The binder covers a surface of ferrous iron transport protein A, from a Clostridiaceae bacterium, that spans a helical patch, neighboring strands and a loop. This binder is a nanobody of 126 residues. All contacts and outcomes here come from computed structures, and the real proteins may behave differently.

Target sequence: MEPLETKLTLSDIPNGKSAVITEVIAEDGMRRRLQDLGFIVGNNVDSLNTAAIGDLTAYRINGTVIAIRKDDTDNILVEEINV

Starting nanobody: QVQLVESGGGLVQAGGSLRLSCAASGNTLPIDVMGWYRQTPGSQRELVATIPAKKLQSAGNTNYVDSVKGRFTISGDNAKNTVYLQMSSLKPEDTAVYYCNLLQRLGETGPYLPYWGQGTQVTVSS

Folding the sequences together gives this model.
Amino acid sequence: MEPLETKLTLSDIPNGKSAVITEVIAEDGMRRRLQDLGFIVGNNVDSLNTAAIGDLTAYRINGTVIAIRKDDTDNILVEEINV
Amino acid sequence: QVQLVESGGGLVQAGGSLRLSCAASGNTLPIDVMGWYRQTPGSQRELVATIPAKKLQSAGNTNYVDSVKGRFTISGDNAKNTVYLQMSSLKPEDTAVYYCNLLQRLGETGPYLPYWGQGTQVTVSS
């Protein structure tokens, strides 16, 4: 498979789909909080869809449900998990 | 560690009223927002109303789904970490399990931990 230069973000992952974390681009406080929750390179994350919580989307990581603003999920880089 | 307890559901005739309560306990702070959602079998959970934590003592800056505007009012009591949903002019289509939600903020800008109550059944007969 030829690698693309396009950066996929967590925001690009459809509801009900999963991805693997490749990079977390955030200021130190937010990065630490996300890393403590399991947003680290190589970890799986599932998109759960919570459009009903304003601009937040819910994700499952390490068995925990976390809600994240779209502005922040735009800066979490991922690889799509293909069937 | 965080526990939400809903109460006030039940069976009511169309046109009637109910008042739901949701008390939060445990390590809830800092609360970002609380709200009410509802769900019918086979459907996704739907937003009903939300209230920001800094407005728990006031109905201002609340948010409602269009189908309940003018009939439902969300309010809160910050001292008791409790939110209420006053439901008036109830219709059969309001029949659902109503869930309380709390978003706990993990930093000034997130991320957030969502908590849900067990749900309370509201049944509106025609």

Numbering runs sequentially along each chain, without an antibody scheme, and substitutions are always in the binder. The starting design, which is the current lead at the outset, binds mainly through its CDR3 loop. Binder Leu106, Gly110 and Pro111 meet the target's helical patch, Tyr112 and Pro114 follow its strands, and Leu103 and framework Tyr37 rest on its loop.

## Candidate 1

What do T109S and L113F do in CDR3? Predicted affinity is much lower, and no reliable binding pose emerges. In the current lead, Thr109 only grazes target residues such as Arg33, while Leu113 brushes the strand from Thr64 to Ile66. Such light contacts do not explain the loss, though the substitutions might disturb the loop's shape.

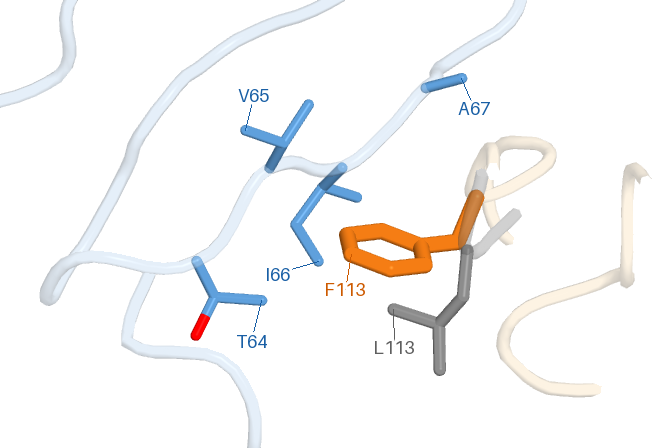
L113F, overlaid on the earlier pose near target Thr64 to Ala67, with the old side chain gray, the new one orange and target residues blue. In every panel, a dashed line is a polar contact in that particular model; the text follows the consensus of the predictions, so the two can differ.

## Candidate 2

How does CDR3 respond to P111I and Y112F? Predicted affinity is lower. Ile111 retains proline's contacts with target Met30, Leu34 and Ile66 and adds Arg33 and Leu37. Phe112, like tyrosine, lies against target Leu56 and Ala67 and hydrogen bonds to the Ala67 backbone. However, binder Gly110 loses its backbone hydrogen bond to target Arg33, perhaps because proline's rigid ring helped position it.

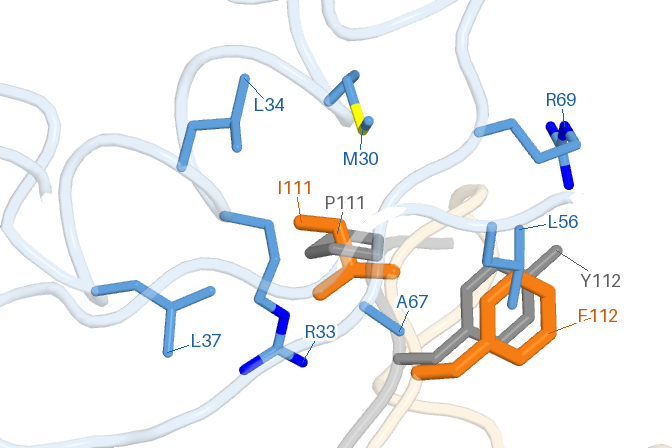
P111I and Y112F with target Met30, Arg33, Leu34, Leu37, Leu56 and Ala67.

## Candidate 3

What follows from T28I in CDR1 and L106I in CDR3? Predicted affinity falls sharply, and the binder's placement becomes uncertain. Thr28 has no consistent target contact, whereas Leu106 rests on target Leu37. Isoleucine branches closer to the backbone and may fit there less well, but the two effects cannot be separated.

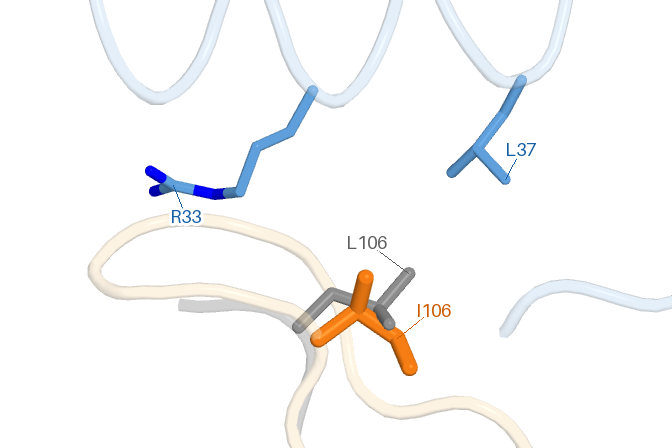
L106I, overlaid on the earlier pose beside target Arg33 and Leu37.

## Candidate 4

What happens with two tryptophans in CDR3, P111W and P114W? The result is lower predicted affinity and a shifted pose. Trp111 keeps target Leu34 but trades Met30 and Ile66 for Phe39, Ile68, Asp72 and Ile76. Trp114 reaches target Thr50, Ala52 and Ala58 and forms a backbone hydrogen bond with Val65. Binder Gly110 swaps its bond to target Arg33 for one to the Arg69 backbone. The bulky rings seem to gain contacts at the expense of the original fit.

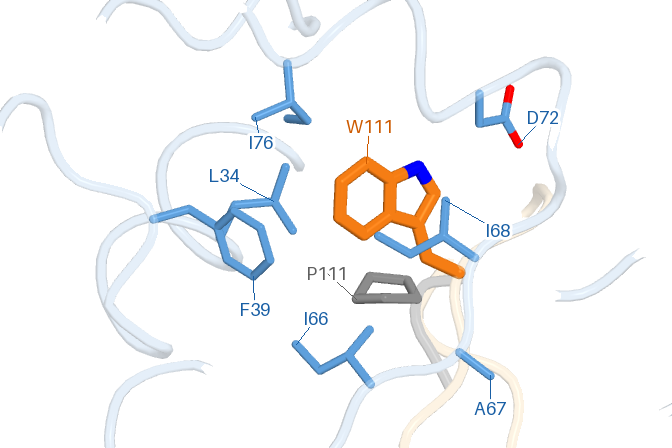
P111W among target Leu34, Phe39, Ile68, Asp72 and Ile76.

## Candidate 5

How do the CDR3 neighbors L106Y and G107E fare? Predicted affinity is far lower, with no dependable pose. Leu106 normally meets target Leu37, and Gly107 skims Arg33. Glutamate could in principle pair with that arginine, but the larger tyrosine or the loss of glycine's flexibility may unsettle the loop.

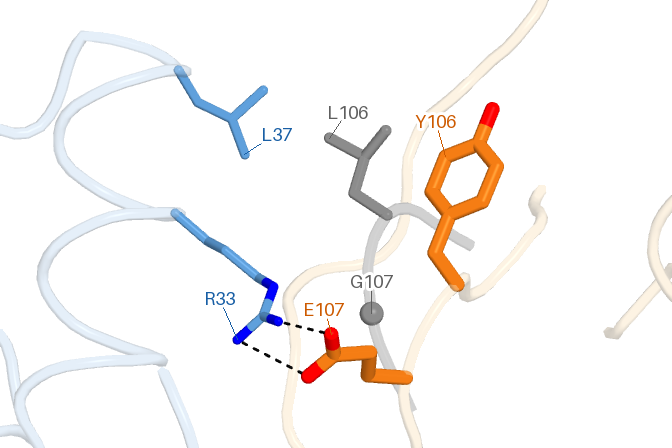
L106Y and G107E near target Arg33 and Leu37.

## Candidate 6

What if CDR3 takes two serines, G110S and P111S? Predicted affinity drops steeply, and no clear arrangement is found. The current lead uses the Gly110 backbone to bond with target Arg33, and Pro111 to cover Met30, Leu34 and Ile66. Small, polar serine is probably a poor partner for that hydrophobic patch.

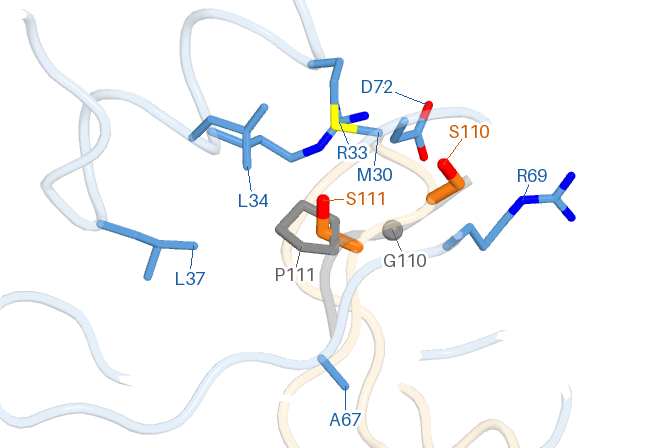
G110S and P111S, overlaid on the earlier pose near target Met30, Arg33 and Leu34.

## Candidate 7

Where does pairing P111W with L113F lead? It gives much lower predicted affinity and an unresolved pose. Proline's fit against the target helix is replaced along with leucine's light touch on the strand. Trp111 still allowed a pose in candidate 4, so suspicion falls on Phe113, although the accompanying substitutions differ.

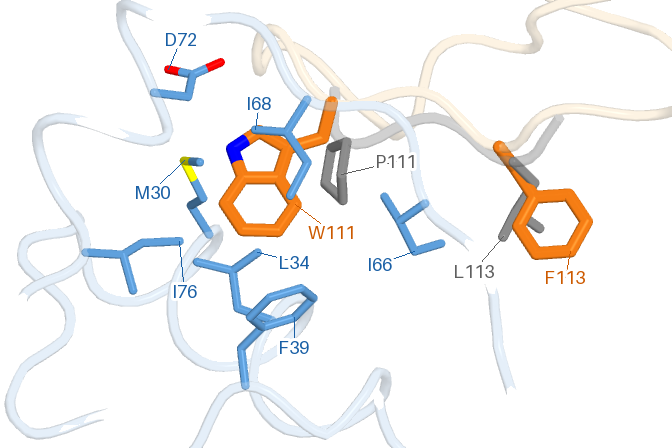
P111W and L113F with target Met30, Leu34, Phe39 and Ile66.

## Candidate 8

What is the effect of P111M and Y112M? Predicted affinity is again far lower, without a trustworthy pose. Methionine is hydrophobic but flexible, and here it replaces the rings that sit on target Leu34 and Leu56. This suggests that shape and stiffness matter as well as hydrophobicity.

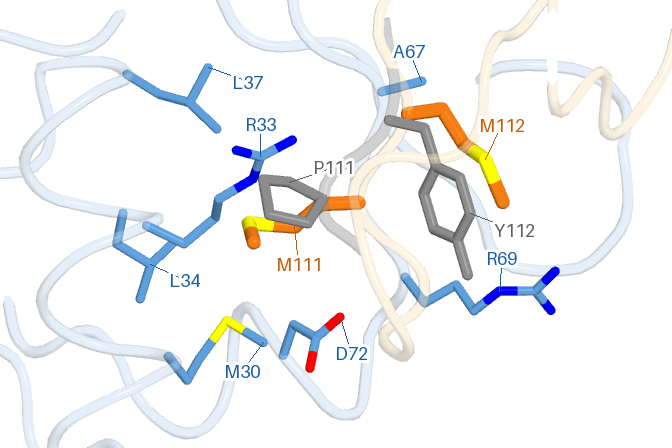
P111M and Y112M near target Met30, Leu34, Leu37 and Ala67.

## Candidate 9

How do G110D and L113Y affect the design? They lower predicted affinity greatly, leaving the docking uncertain. Aspartate adds charge where glycine bonds to target Arg33, and tyrosine adds bulk beside Thr64 to Ile66. Either could be responsible, though every candidate so far with an aromatic residue at 113 has fared badly.

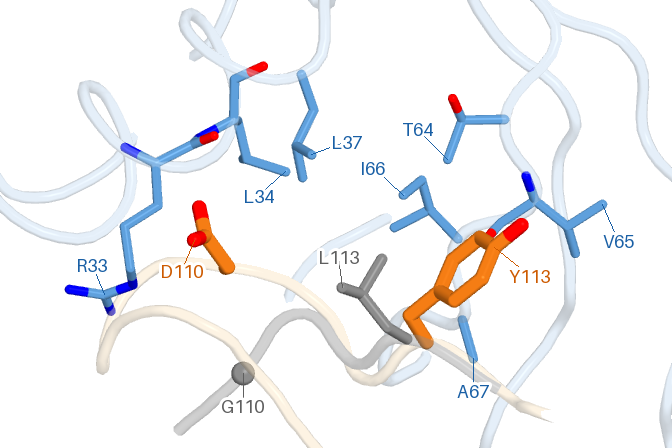
G110D and L113Y, overlaid on the earlier pose near target Arg33 and Thr64 to Ala67.

## Candidate 10

What comes of combining L106I and Y112F? Predicted affinity is much lower, and no convincing pose forms. Phe112 preserved tyrosine's contacts with target Leu56 and Ala67 in candidate 2, while Ile106 also accompanied the loss of a pose in candidate 3. Altering the leucine that meets target Leu37 is therefore the likelier cause.

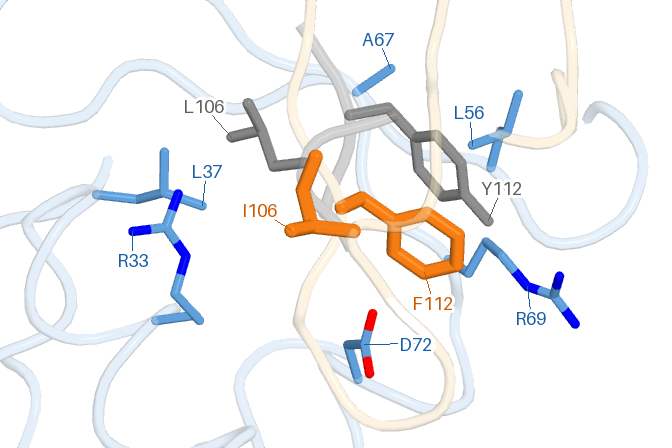
L106I and Y112F with target Arg33, Leu37, Leu56 and Ala67.

## Candidate 11

What about L106S with Y112H? A large fall in predicted affinity follows, with no settled pose. Both substitutions put more polar side chains against target leucines, Leu37 for position 106 and Leu56 for position 112, which plausibly weakens the hydrophobic packing.

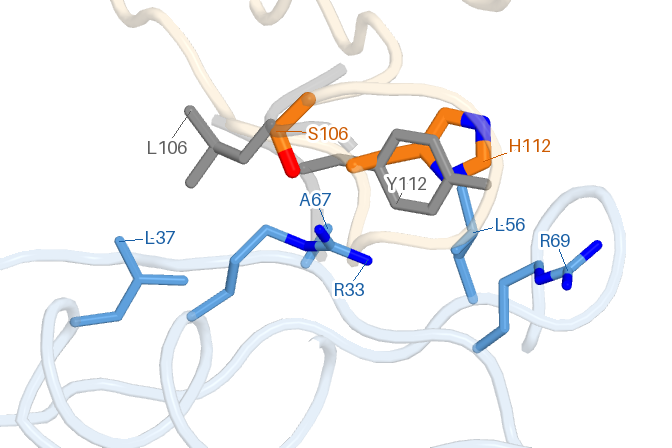
L106S and Y112H near target Leu37, Leu56 and Ala67.

## Candidate 12

How does the binder handle Y112D and L113V? Predicted affinity ends up far lower, and the pose is indeterminate. Aspartate replaces the ring on target Leu56 and Ala67 with a charge that would be costly to bury. Valine shortens the neighboring side chain, which may also contribute.

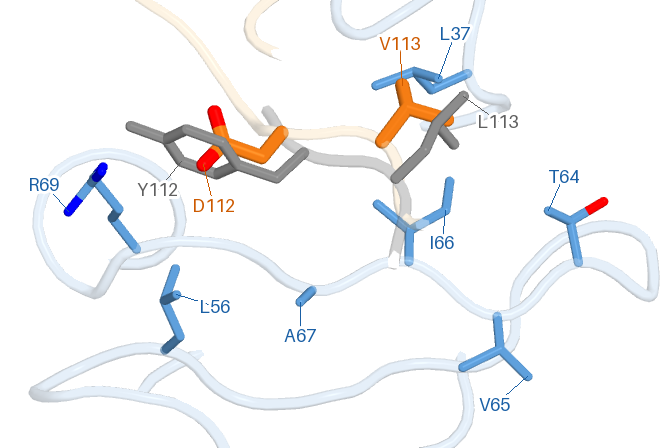
Y112D and L113V beside target Leu56 and Thr64 to Ala67.

## Candidate 13

What results from T109Q and Y112S? Predicted affinity is sharply lower, with no credible placement. Glutamine lengthens a residue that hardly meets the target. Serine could still make the backbone bond to target Ala67, but it is probably too small to cover Leu56.

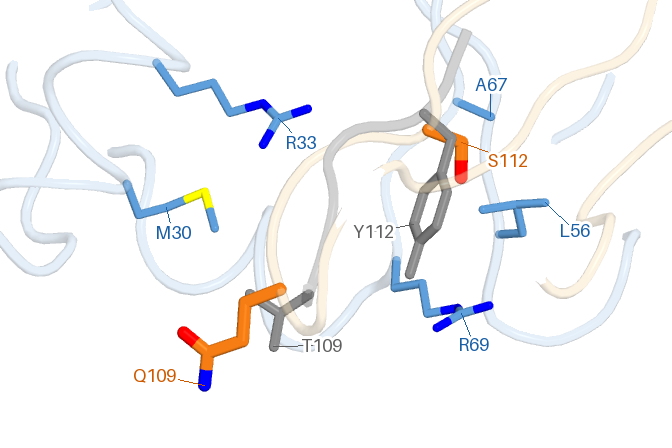
T109Q and Y112S with target Met30, Arg33, Leu56 and Ala67.

## Candidate 14

What do D32Y in CDR1 and P114M in CDR3 bring? Predicted affinity is higher, and this candidate becomes the current lead. Asp32 had no stable contact, but Tyr32 hydrogen bonds to target Arg69. Met114 lies against target Ala58 and Val65, where proline met Val65 and Ile66. It also bonds to the Val65 backbone, which proline, lacking an amide hydrogen, cannot donate to. Binder Thr50 picks up target Ile53 as Leu103 releases it. Either substitution may account for the gain.

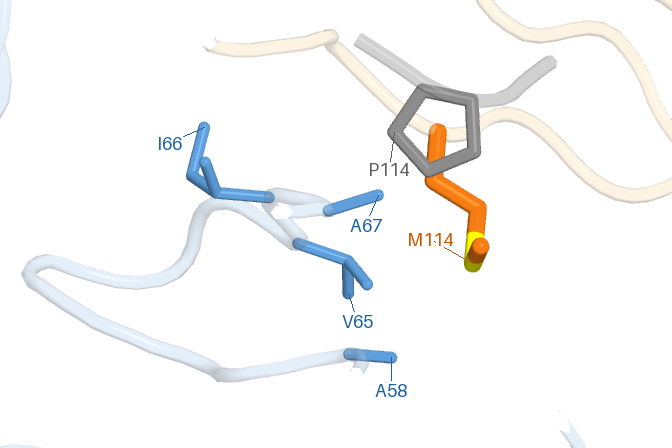
P114M against target Ala58, Val65, Ile66 and Ala67.

## Candidate 15

What happens when V33I in CDR1 and G110D are added? The pair gives higher predicted affinity, and both carry forward into the current lead. Ile33 has less contact with target Ile53 than valine did, but framework Leu47 now meets it. Asp110 keeps the backbone bond to target Arg33, rests on Ile68 and Arg69, and bonds to the Arg69 backbone. Binder Thr109 also bonds to Arg33.

These gains apparently outweigh the like charge of nearby target Asp72 and some lost packing on Met30 and Ala67. Candidate 9's result may thus reflect L113Y or the earlier background.

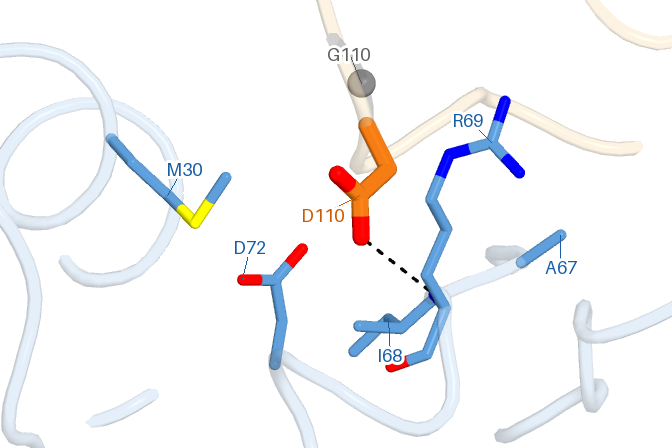
G110D near target Ile68, Arg69 and Asp72.

## Candidate 16

How do Q104L and Y112F perform in CDR3? Predicted affinity comes out higher, making this the current lead. Neither glutamine nor leucine at 104 holds a target contact, and Phe112 repeats tyrosine's packing on target Leu56 and backbone bond with Ala67. Framework Arg45 gains target Thr50, while binder Leu103 loses Ala67. These contacts do not clearly explain the gain, but tyrosine's hydroxyl appears dispensable.

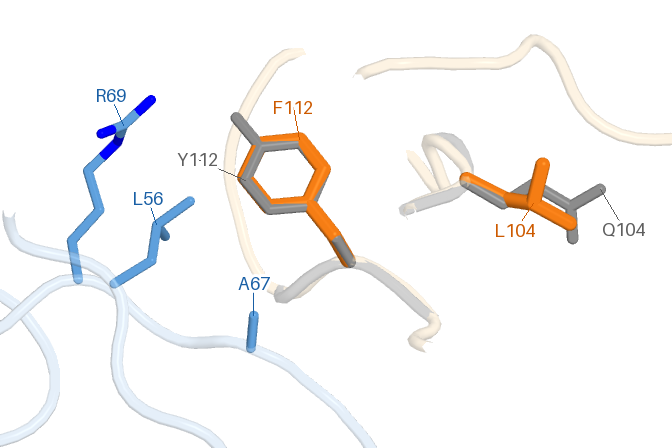
Q104L and Y112F, shown with target Leu56, Ala67 and Arg69.

## Candidate 17

What do D110Q and F112A change? Predicted affinity is much lower, and the pose can no longer be assigned reliably. Glutamine removes the negative charge beside target Arg69 and Asp72, while alanine removes the ring covering Leu56. The loss echoes the other candidates lacking tyrosine or phenylalanine at 112, though glutamine may share responsibility.

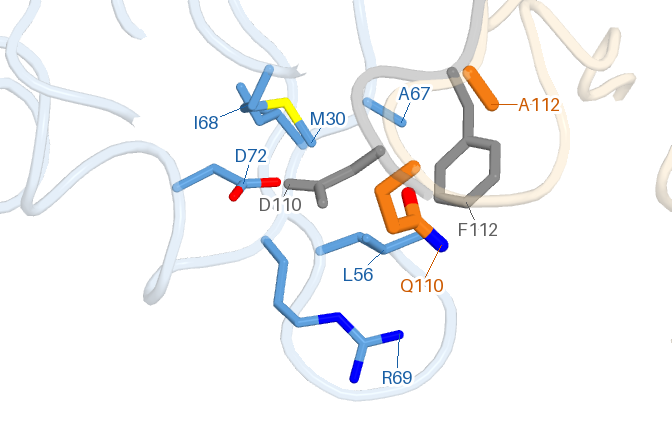
D110Q and F112A near target Leu56, Ala67, Arg69 and Asp72.

## Candidate 18

How does D110Q fare alongside M114I? Predicted affinity is far lower, so the current lead stays. Gln110 keeps the backbone bond to target Arg33 and hydrogen bonds to Asp72, but loses Ile68 and the bond to the Arg69 backbone. Ile114 retains methionine's contacts and adds target Ala67. Farther away, binder Leu47 and Thr50 release target Ile53, and Tyr37 loses packing on Ala51. Relieving a charge repulsion apparently does not offset these losses, though neither substitution is tested alone.

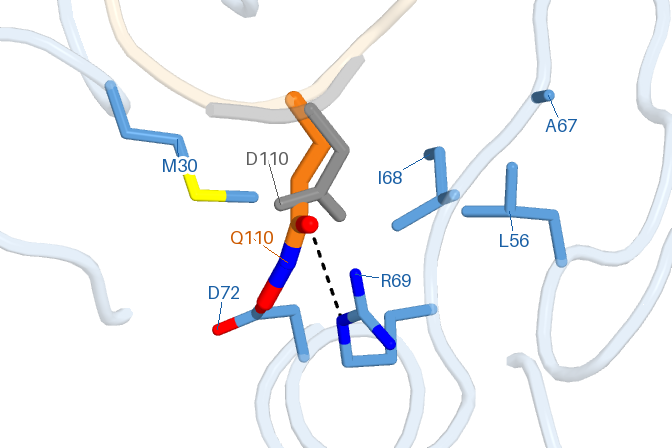
D110Q with target Met30, Ile68, Arg69 and Asp72.

## What the target favors

Candidate 16 is the best design overall, carrying D32Y, V33I, Q104L, G110D, Y112F and P114M. Its interface is modelled with confidence, and its predicted affinity is much higher than that of the starting nanobody.

Final sequence: QVQLVESGGGLVQAGGSLRLSCAASGNTLPIYIMGWYRQTPGSQRELVATIPAKKLQSAGNTNYVDSVKGRFTISGDNAKNTVYLQMSSLKPEDTAVYYCNLLLRLGETDPFLMYWGQGTQVTVSS

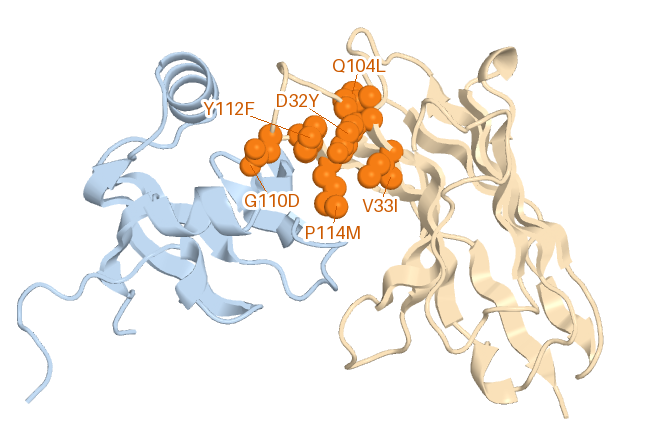
The final complex, with the target pale blue, the binder pale orange and the substituted side chains as orange spheres.

The predictions favor a CDR3 that fits the target's helix while bonding to its strand. At the helix, that means binder Leu106 and Pro111 against the hydrophobic Leu34 and Leu37 patch. Along the strand, it means phenylalanine or tyrosine at 112 to cover target Leu56, and methionine at 114, with backbone bonds to target Ala67 and Val65.

Target Arg33 and Arg69 suit hydrogen-bonding partners, supplied by binder Tyr32, Thr109 and Asp110. The target loop from Asn49 to Ile53 is held largely by framework Tyr37, Gln44, Arg45 and Leu47, with help from binder Thr50 and Leu103.

Because substitutions come in pairs, individual preferences remain inferences. Even so, the predictions discourage replacing Leu106, Pro111 or the lightly contacting Leu113, putting small, polar or flexible residues at 112, and exchanging Asp110 for glutamine. Extra bulk that shifts the pose is also disfavored, even when it adds contacts.